Designing a minibinder for an ArsR family transcriptional regulator

The surface this binder covers lies on an ArsR family transcriptional regulator from Alphaproteobacteria. It is formed mainly by two helical stretches and nearby loops, where leucine, valine, proline and phenylalanine side chains lie alongside charged and polar ones. The 63-residue binder meets it mostly with its second helix, joined by its first helix and terminal loops.

Target sequence: MDKLTRLPEINRVLDLDKIVHEPARLVILAILHSVEAADFSYLMVQTGLTQGNLSTHLTKLEAAGLVDITKDFKGKRPRTELRITETGRGSLKAHGKALNSLFRMLEII

Starting binder: MLTEKEKKAKKYFKKFENYLKEKGYSEEFRELMMSAAVLAWLQFGKAEEFIDEDGNFDFSKLQ

Backbone model:
Amino acid sequence: MDKLTRLPEINRVLDLDKIVHEPARLVILAILHSVEAADFSYLMVQTGLTQGNLSTHLTKLEAAGLVDITKDFKGKRPRTELRITETGRGSLKAHGKALNSLFRMLEII
Amino acid sequence: MLTEKEKKAKKYFKKFENYLKEKGYSEEFRELMMSAAVLAWLQFGKAEEFIDEDGNFDFSKLQ
């Protein structure tokens, strides 16, 4: 009888933890939290990720509701703008804080 | 009690934390970045491949 493990609210929380638990996505969210908004080129430079790798992570973050992706123009240049959502800030803080506390308790940091 | 592998990794995490402090990042941002560094180490096993001599973390090695 797995009724408790199939509650939608519990499964949503577990799914968000999996998304944020990835080191690259945690870094992306941390950067977007600190600068409010960034374009794709800025994130490539700051993370050092390849274009394809960064795009894949951003797609997963957007699908989970943690990042908003807006395509517009800066002058005549195409621009992809990334913003962390309020859900993204909440998930980032909860997961990142829990991990930091755990890692300090284990004395690895 | 840390293992020898963990002690080695901790030296690199210390370098990264000092780098972040020298850059003036907030405590909150530093905490998040340190968590990411440990997670990367747990997945790939070698902190020295991600953190250079100056303490910079090379996230391009995250696949």

All structures and outcomes here are computed, inferred from a model's assessment of the interface rather than measured. Each trial mutates the running best, initially the starting binder, and its mutations are carried forward only if they improve the prediction.

1. What happens with L39→F/Q43→M in the binder's second helix, where L39 lies against target H21, P23, L99 and F103, and Q43 against target P23? Predicted binding is much weaker, and the binder can no longer be placed reliably. Phenylalanine may be too bulky for the leucine's niche, though the methionine could share the blame.

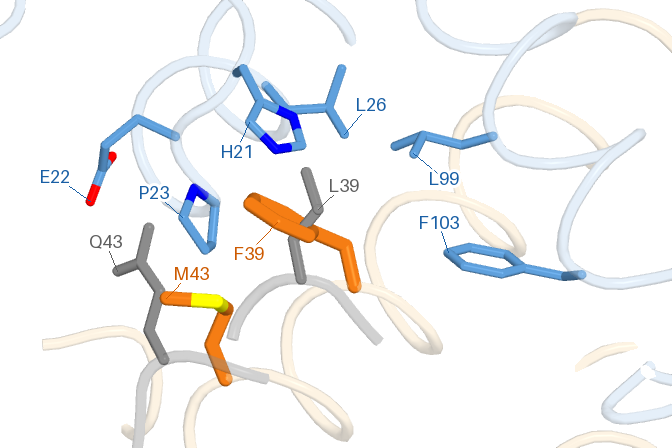
L39→F/Q43→M, with old side chains in gray, new ones in orange, and target residues, including H21, P23, L99 and F103, in blue. These views use one predicted model apiece and draw its polar contacts as dashes; the text follows the consensus of the predictions, so the two can differ.

2. E17, in the binder's first helix, forms a salt bridge with target R104, while M33, in the second, touches target V27. How does E17→L/M33→A fare? It is predicted to weaken binding greatly, leaving no trustworthy pose. Losing the charge pair, shortening a hydrophobic side chain, or both could be responsible.

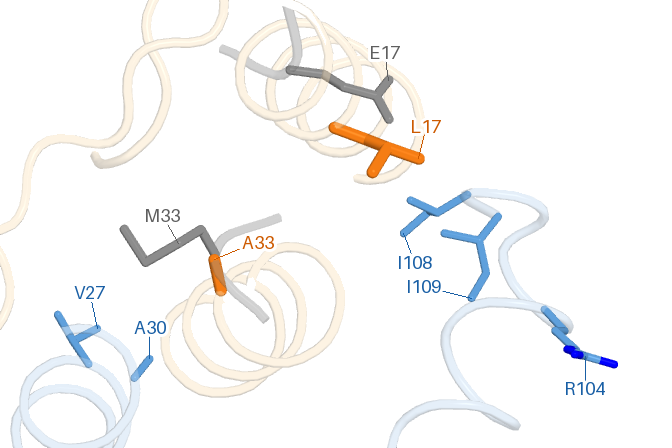
E17→L/M33→A near target V27, A30 and R104.

3. What does Q43→S do alone, given that the binder's glutamine rests on target P23? The variant underperforms in silico. Serine makes no lasting contact with the target, probably because it is too short to reach the proline.

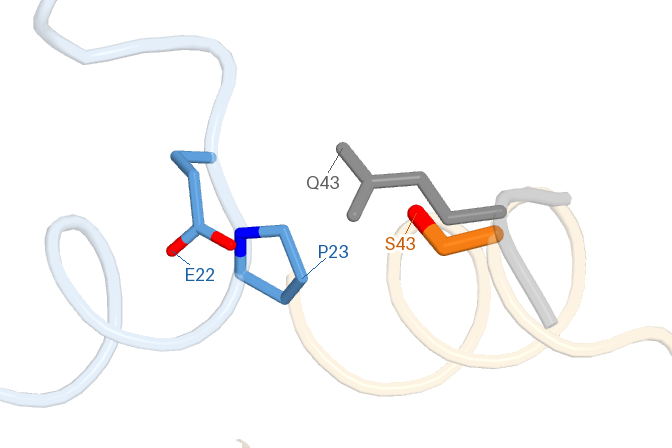
Q43→S beside target E22 and P23.

4. In the binder's second helix, E31 touches target N100 and hydrogen bonds to it through the backbone, while Q43 meets target P23. What follows from E31→Q/Q43→H? Predicted binding is weaker. Both new residues keep those contacts; binder E28 gains a salt bridge with target K97, and binder S35 leaves target L99. These shifts do not clearly explain the decline.

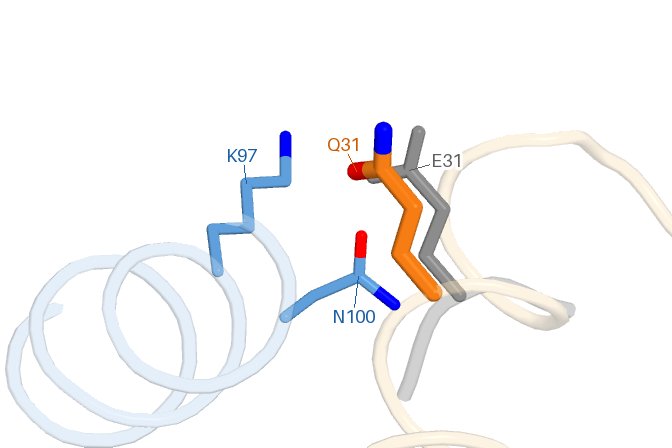
E31→Q beside target K97 and N100.

5. What about L32→K/F59→L, where the binder's helical L32 contacts target A30, L92 and G96, and F59, in its closing loop, contacts target V27? The pair is predicted to weaken binding sharply, and no dependable complex emerges. Placing a charge among nonpolar neighbors is a plausible cost, but it cannot be separated from the loop mutation.

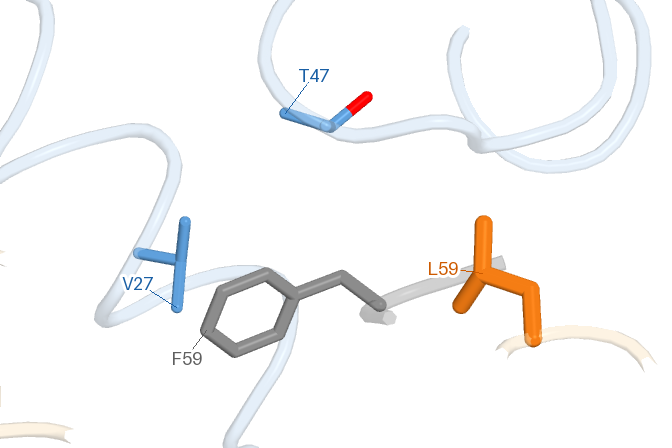
F59→L, with the variant overlaid on the earlier design's pose, near target V27 and T47.

6. Binder F29, early in the second helix, sits against target A30, I31 and S34, and binder L62, in the closing loop, against target P23 and A24. Where does F29→E/L62→I lead? To far weaker predicted binding, with the binder's position uncertain. A carboxylate probably substitutes poorly for an aromatic ring on that largely nonpolar patch, although the isoleucine may also matter.

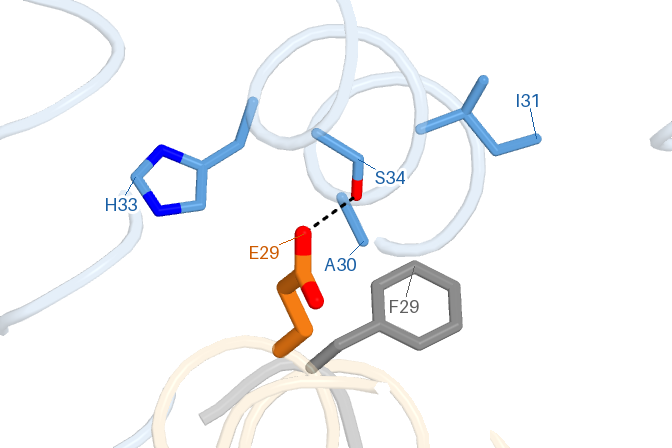
F29→E near target A30, I31, H33 and S34.

7. Midway along the binder's second helix, A36 touches target L26, and V38 touches target F103 and I108. What comes of A36→V/V38→I? It is predicted to strengthen binding and becomes the running best. V36 reaches target V27 as well as L26, and I38 now meets target L99, F103 and I109. Slightly larger hydrophobic side chains seem to fill spare room, though neither can be credited alone.

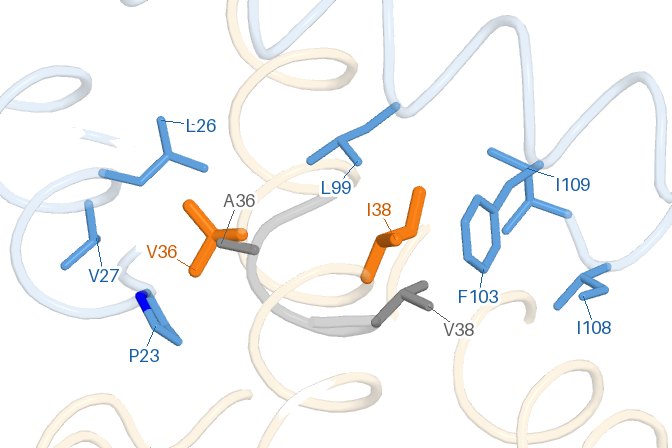
A36→V/V38→I among target L26, V27, L99, F103 and I109.

8. How does I38→M, replacing the isoleucine that lies on target L99, F103 and I109, turn out? It underperforms in silico by a wide margin. Methionine keeps those neighbors and adds target N100, but binder E17 loses its salt bridge with target R104, and binder S35 its hydrogen bonds to target G96 and N100. The longer, unbranched chain may disturb how the helix sits.

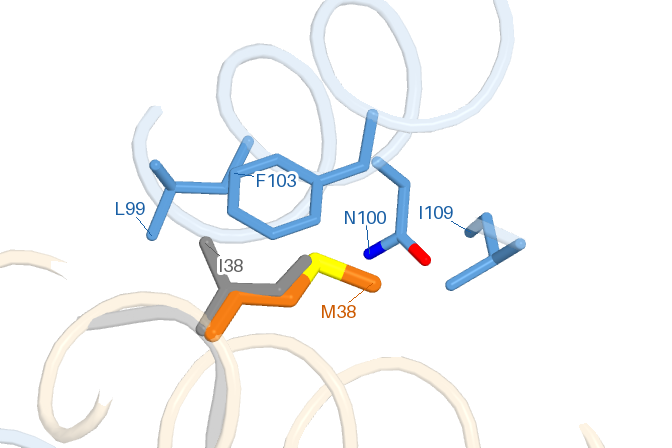
I38→M near target L99, N100, F103 and I109.

9. Does Q43→N, which shortens the binder's amide side chain on target P23, make a difference? Predicted binding is essentially unchanged, so the running best keeps glutamine. Asparagine still touches the proline, which may be why it is tolerated where serine was not. Binder S35 loses its hydrogen bonds here too, suggesting that their loss alone does not explain the previous trial.

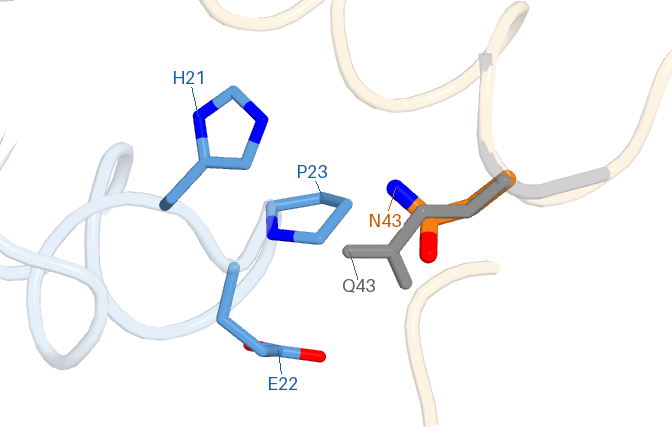
Q43→N beside target H21, E22 and P23.

10. In the binder's first helix, F13 leans on target I108 and I109, and E17 pairs with target R104. What is the effect of F13→V/E17→D? Predicted binding is far weaker, and the model finds no convincing arrangement. Both side chains become shorter, so either might fail to reach its partners, even though aspartate keeps the charge.

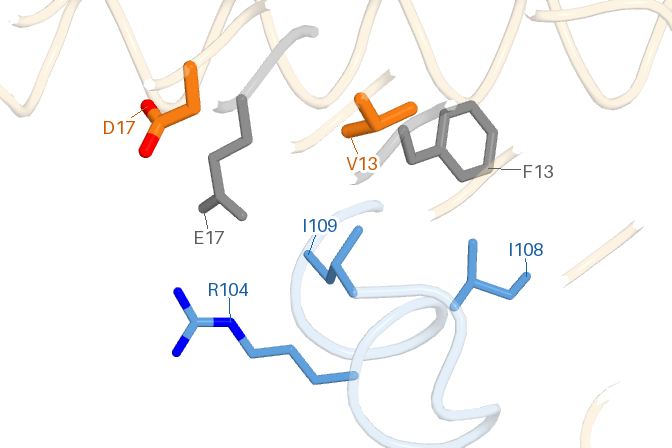
F13→V/E17→D near target R104, I108 and I109.

11. Near the binder's ends, M1 grazes target K3, while S60 touches target G48 and shares a backbone hydrogen bond with target T47. What should we expect of M1→Q/S60→I? It is predicted to weaken binding markedly. Q1 has no stable contact, I60 only brushes target G48, and binder M33 leaves target V27. The branched isoleucine may disrupt the backbone pairing, though it is not tested alone.

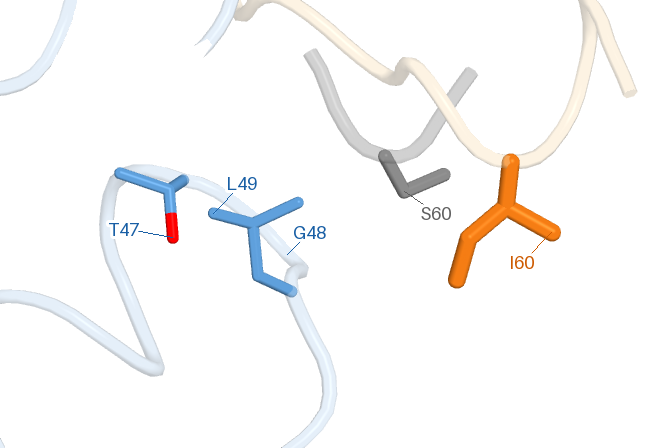
S60→I beside target T47, G48 and L49.

12. And Q43→K, which puts a positive charge where the binder's glutamine touches target P23? This variant outperforms the running best in silico and takes its place. Lysine keeps the proline contact and adds a salt bridge with target E22. Its long hydrocarbon stem and charged tip appear well matched to a nonpolar ring beside an acid.

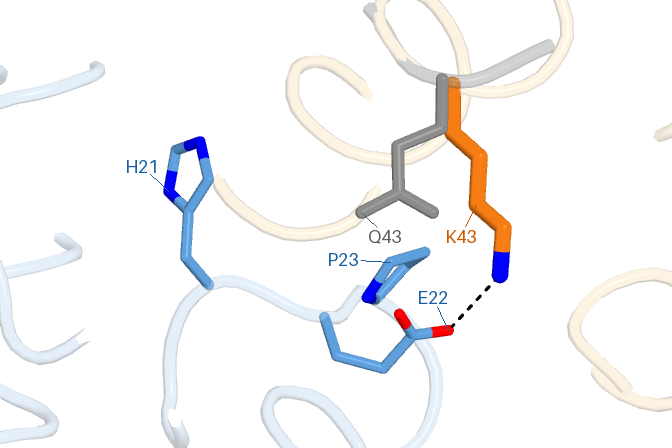
Q43→K beside target H21, E22 and P23.

13. Binder L62 rests on target P23 and A24, so what does L62→F do there? Predicted binding is weaker. The ring keeps the same partners, while binder L32 leaves target A30 and binder S35 loses its hydrogen bonds. Binder F13 gains target F103, and binder Q63 bonds to target N53. The larger side chain may shift the binder, but these exchanges give no clear cause.

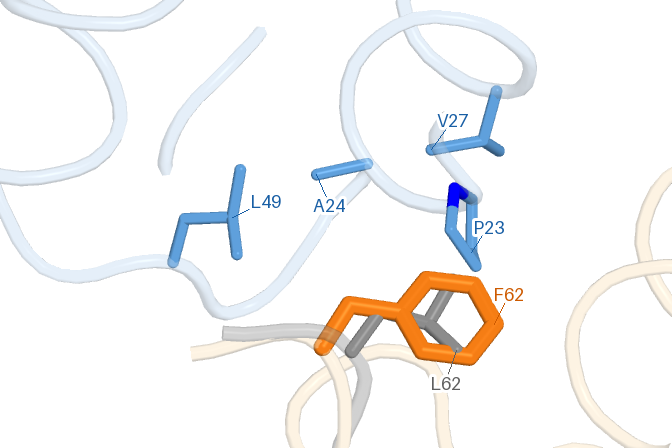
L62→F near target P23, A24, V27 and L49.

14. How does L32→I/L62→F compare, given that binder L32 touches target A30 and L92, and binder L62 touches target P23 and A24? It underperforms the running best in silico. I32 keeps the leucine's partners, F62 adds target V27, and binder S35 trades its hydrogen bonds for contact with target H95. Isoleucine, branched close to the backbone, apparently does not offset the ring's cost.

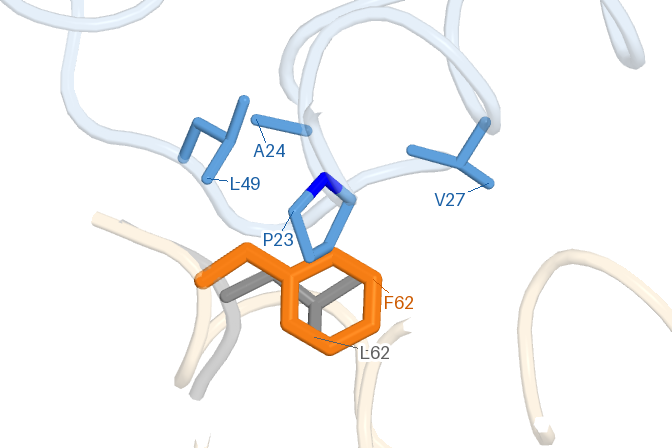
L62→F, from L32→I/L62→F, near target P23, A24, V27 and L49.

15. What if the pair is L32→I/F59→P, replacing the leucine on target A30 and L92 and the loop phenylalanine on target V27 and T47? It is predicted to weaken binding. I32 retains only target L92 and P59 only target T47, while binder S35 again loses its hydrogen bonds. Thinner hydrophobic contact at either site could account for the result.

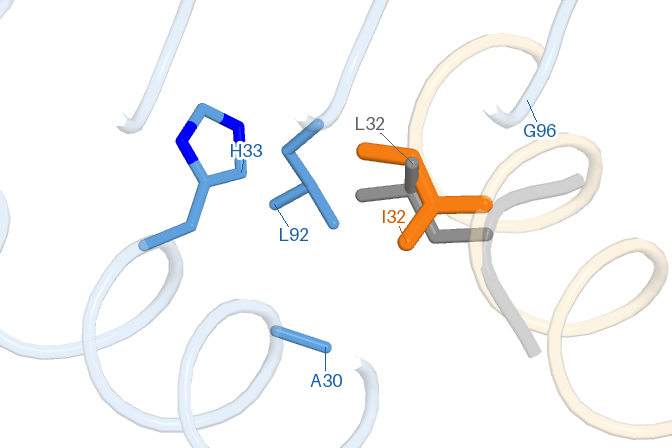
L32→I near target A30, H33, L92 and G96.

16. In the binder's closing loop, F59 contacts target V27 and T47, and L62 contacts target P23 and A24. What does F59→P/L62→F bring? Predicted binding is stronger, and this becomes the running best. P59 touches target T47, F62 keeps the leucine's partners, and binder L32 moves from target A30 to H33. Each mutation has appeared in a losing variant, so their effects seem to depend on context. Perhaps proline shapes the loop to accommodate the new ring, though the contacts do not establish this.

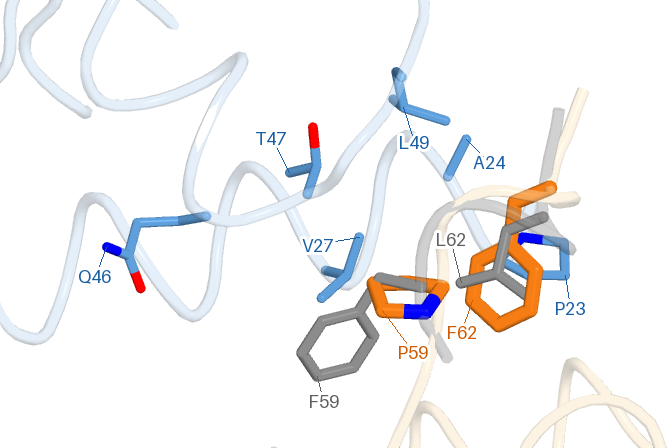
F59→P/L62→F near target P23, A24, V27 and T47.

17. With binder L32 now against target H33 and L92, what does L32→F do? It is predicted to weaken binding substantially. The ring adds contacts with target A30 and K93, but binder E28 loses its salt bridge to that lysine. Phenylalanine may crowd the site, touching more of the target while fitting it less well.

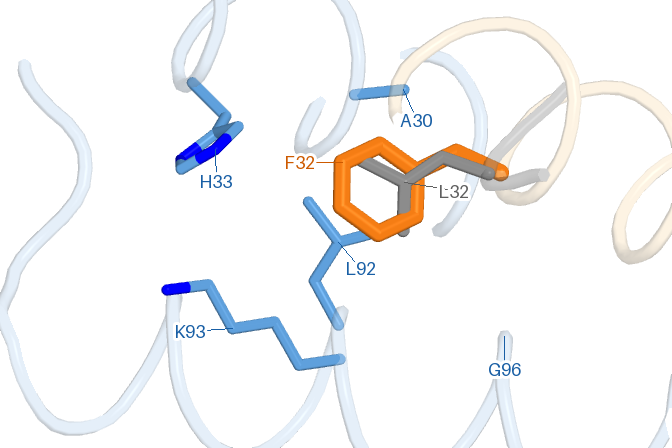
L32→F among target A30, H33, L92 and K93.

18. In the binder's second helix, I38 meets target L99 and F103, and L42 also meets target F103. How does I38→V/L42→I perform? It underperforms heavily in silico. V38 exchanges target L99 for I108, I42 stays on target F103, and binder F13 loses that ring. Packing here seems sensitive to exact shape, though either mutation could be responsible.

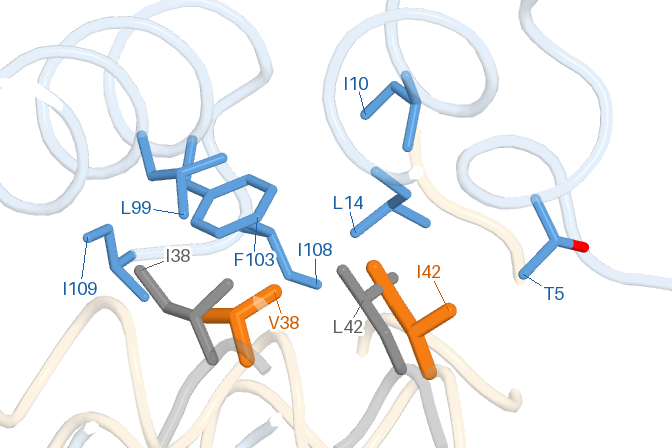
I38→V/L42→I near target L99, F103, I108 and I109.

19. Binder L39 nestles against target H21, E22, P23 and L26, and the backbone of the binder's terminal Q63 hydrogen bonds to target H57. What results from L39→T/Q63→I? Predicted binding is much weaker. T39 keeps the same neighbors, I63 lies on target A24 and L49 without that bond, and binder M33 and K43 slip off target V27 and P23, respectively. Small, polar threonine may fill the niche poorly, or the terminal change may be costly.

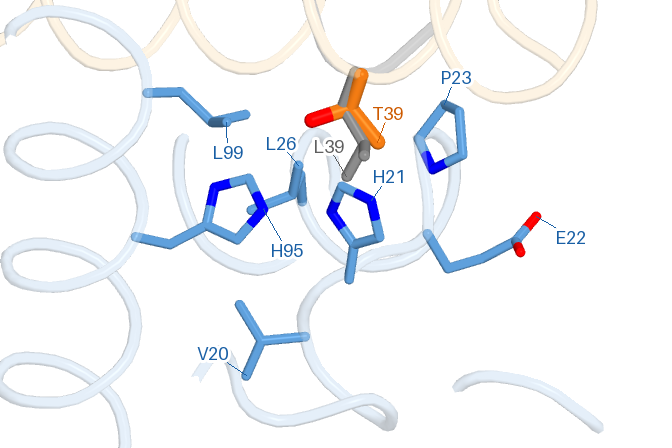
L39→T among target H21, E22, P23 and L26.

The best design overall comes from trial 16. It carries A36→V/V38→I/Q43→K/F59→P/L62→F, and its predicted binding is far stronger than that of the starting binder.

Final binder: MLTEKEKKAKKYFKKFENYLKEKGYSEEFRELMMSVAILAWLKFGKAEEFIDEDGNFDPSKFQ

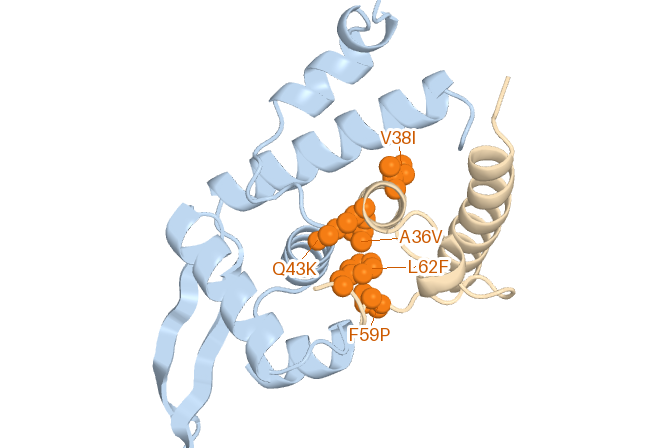
The final complex, with the target in pale blue, the binder in pale orange, and side chains that differ from the start as orange spheres.

What, then, does this target want? The predictions favor a helix with closely fitted hydrophobic side chains: binder L32 on target H33 and L92, V36 on target L26 and V27, I38 on target L99 and F103, and L39 beside target H21 and P23. Binder F13, W41 and L42 gather around target F103. Among the polar contacts, the clearest preference is for lysine at binder position 43, pairing with target E22, and binder E28 opposite target K93 may also help. In the binder's closing loop, the predictions favor P59 and F62 together, with S60 keeping its backbone bond to target T47.

They disfavor an aromatic ring at binder position 32, methionine at 38 and a side chain too short to reach the target at 43. Paired mutations also caution, less directly, against charges at 29 or 32, shorter side chains at 13 or 33, replacing the glutamate at 17 or the leucine at 39, and isoleucine at 60. On this surface, shape and context appear to matter more than simply adding contacts.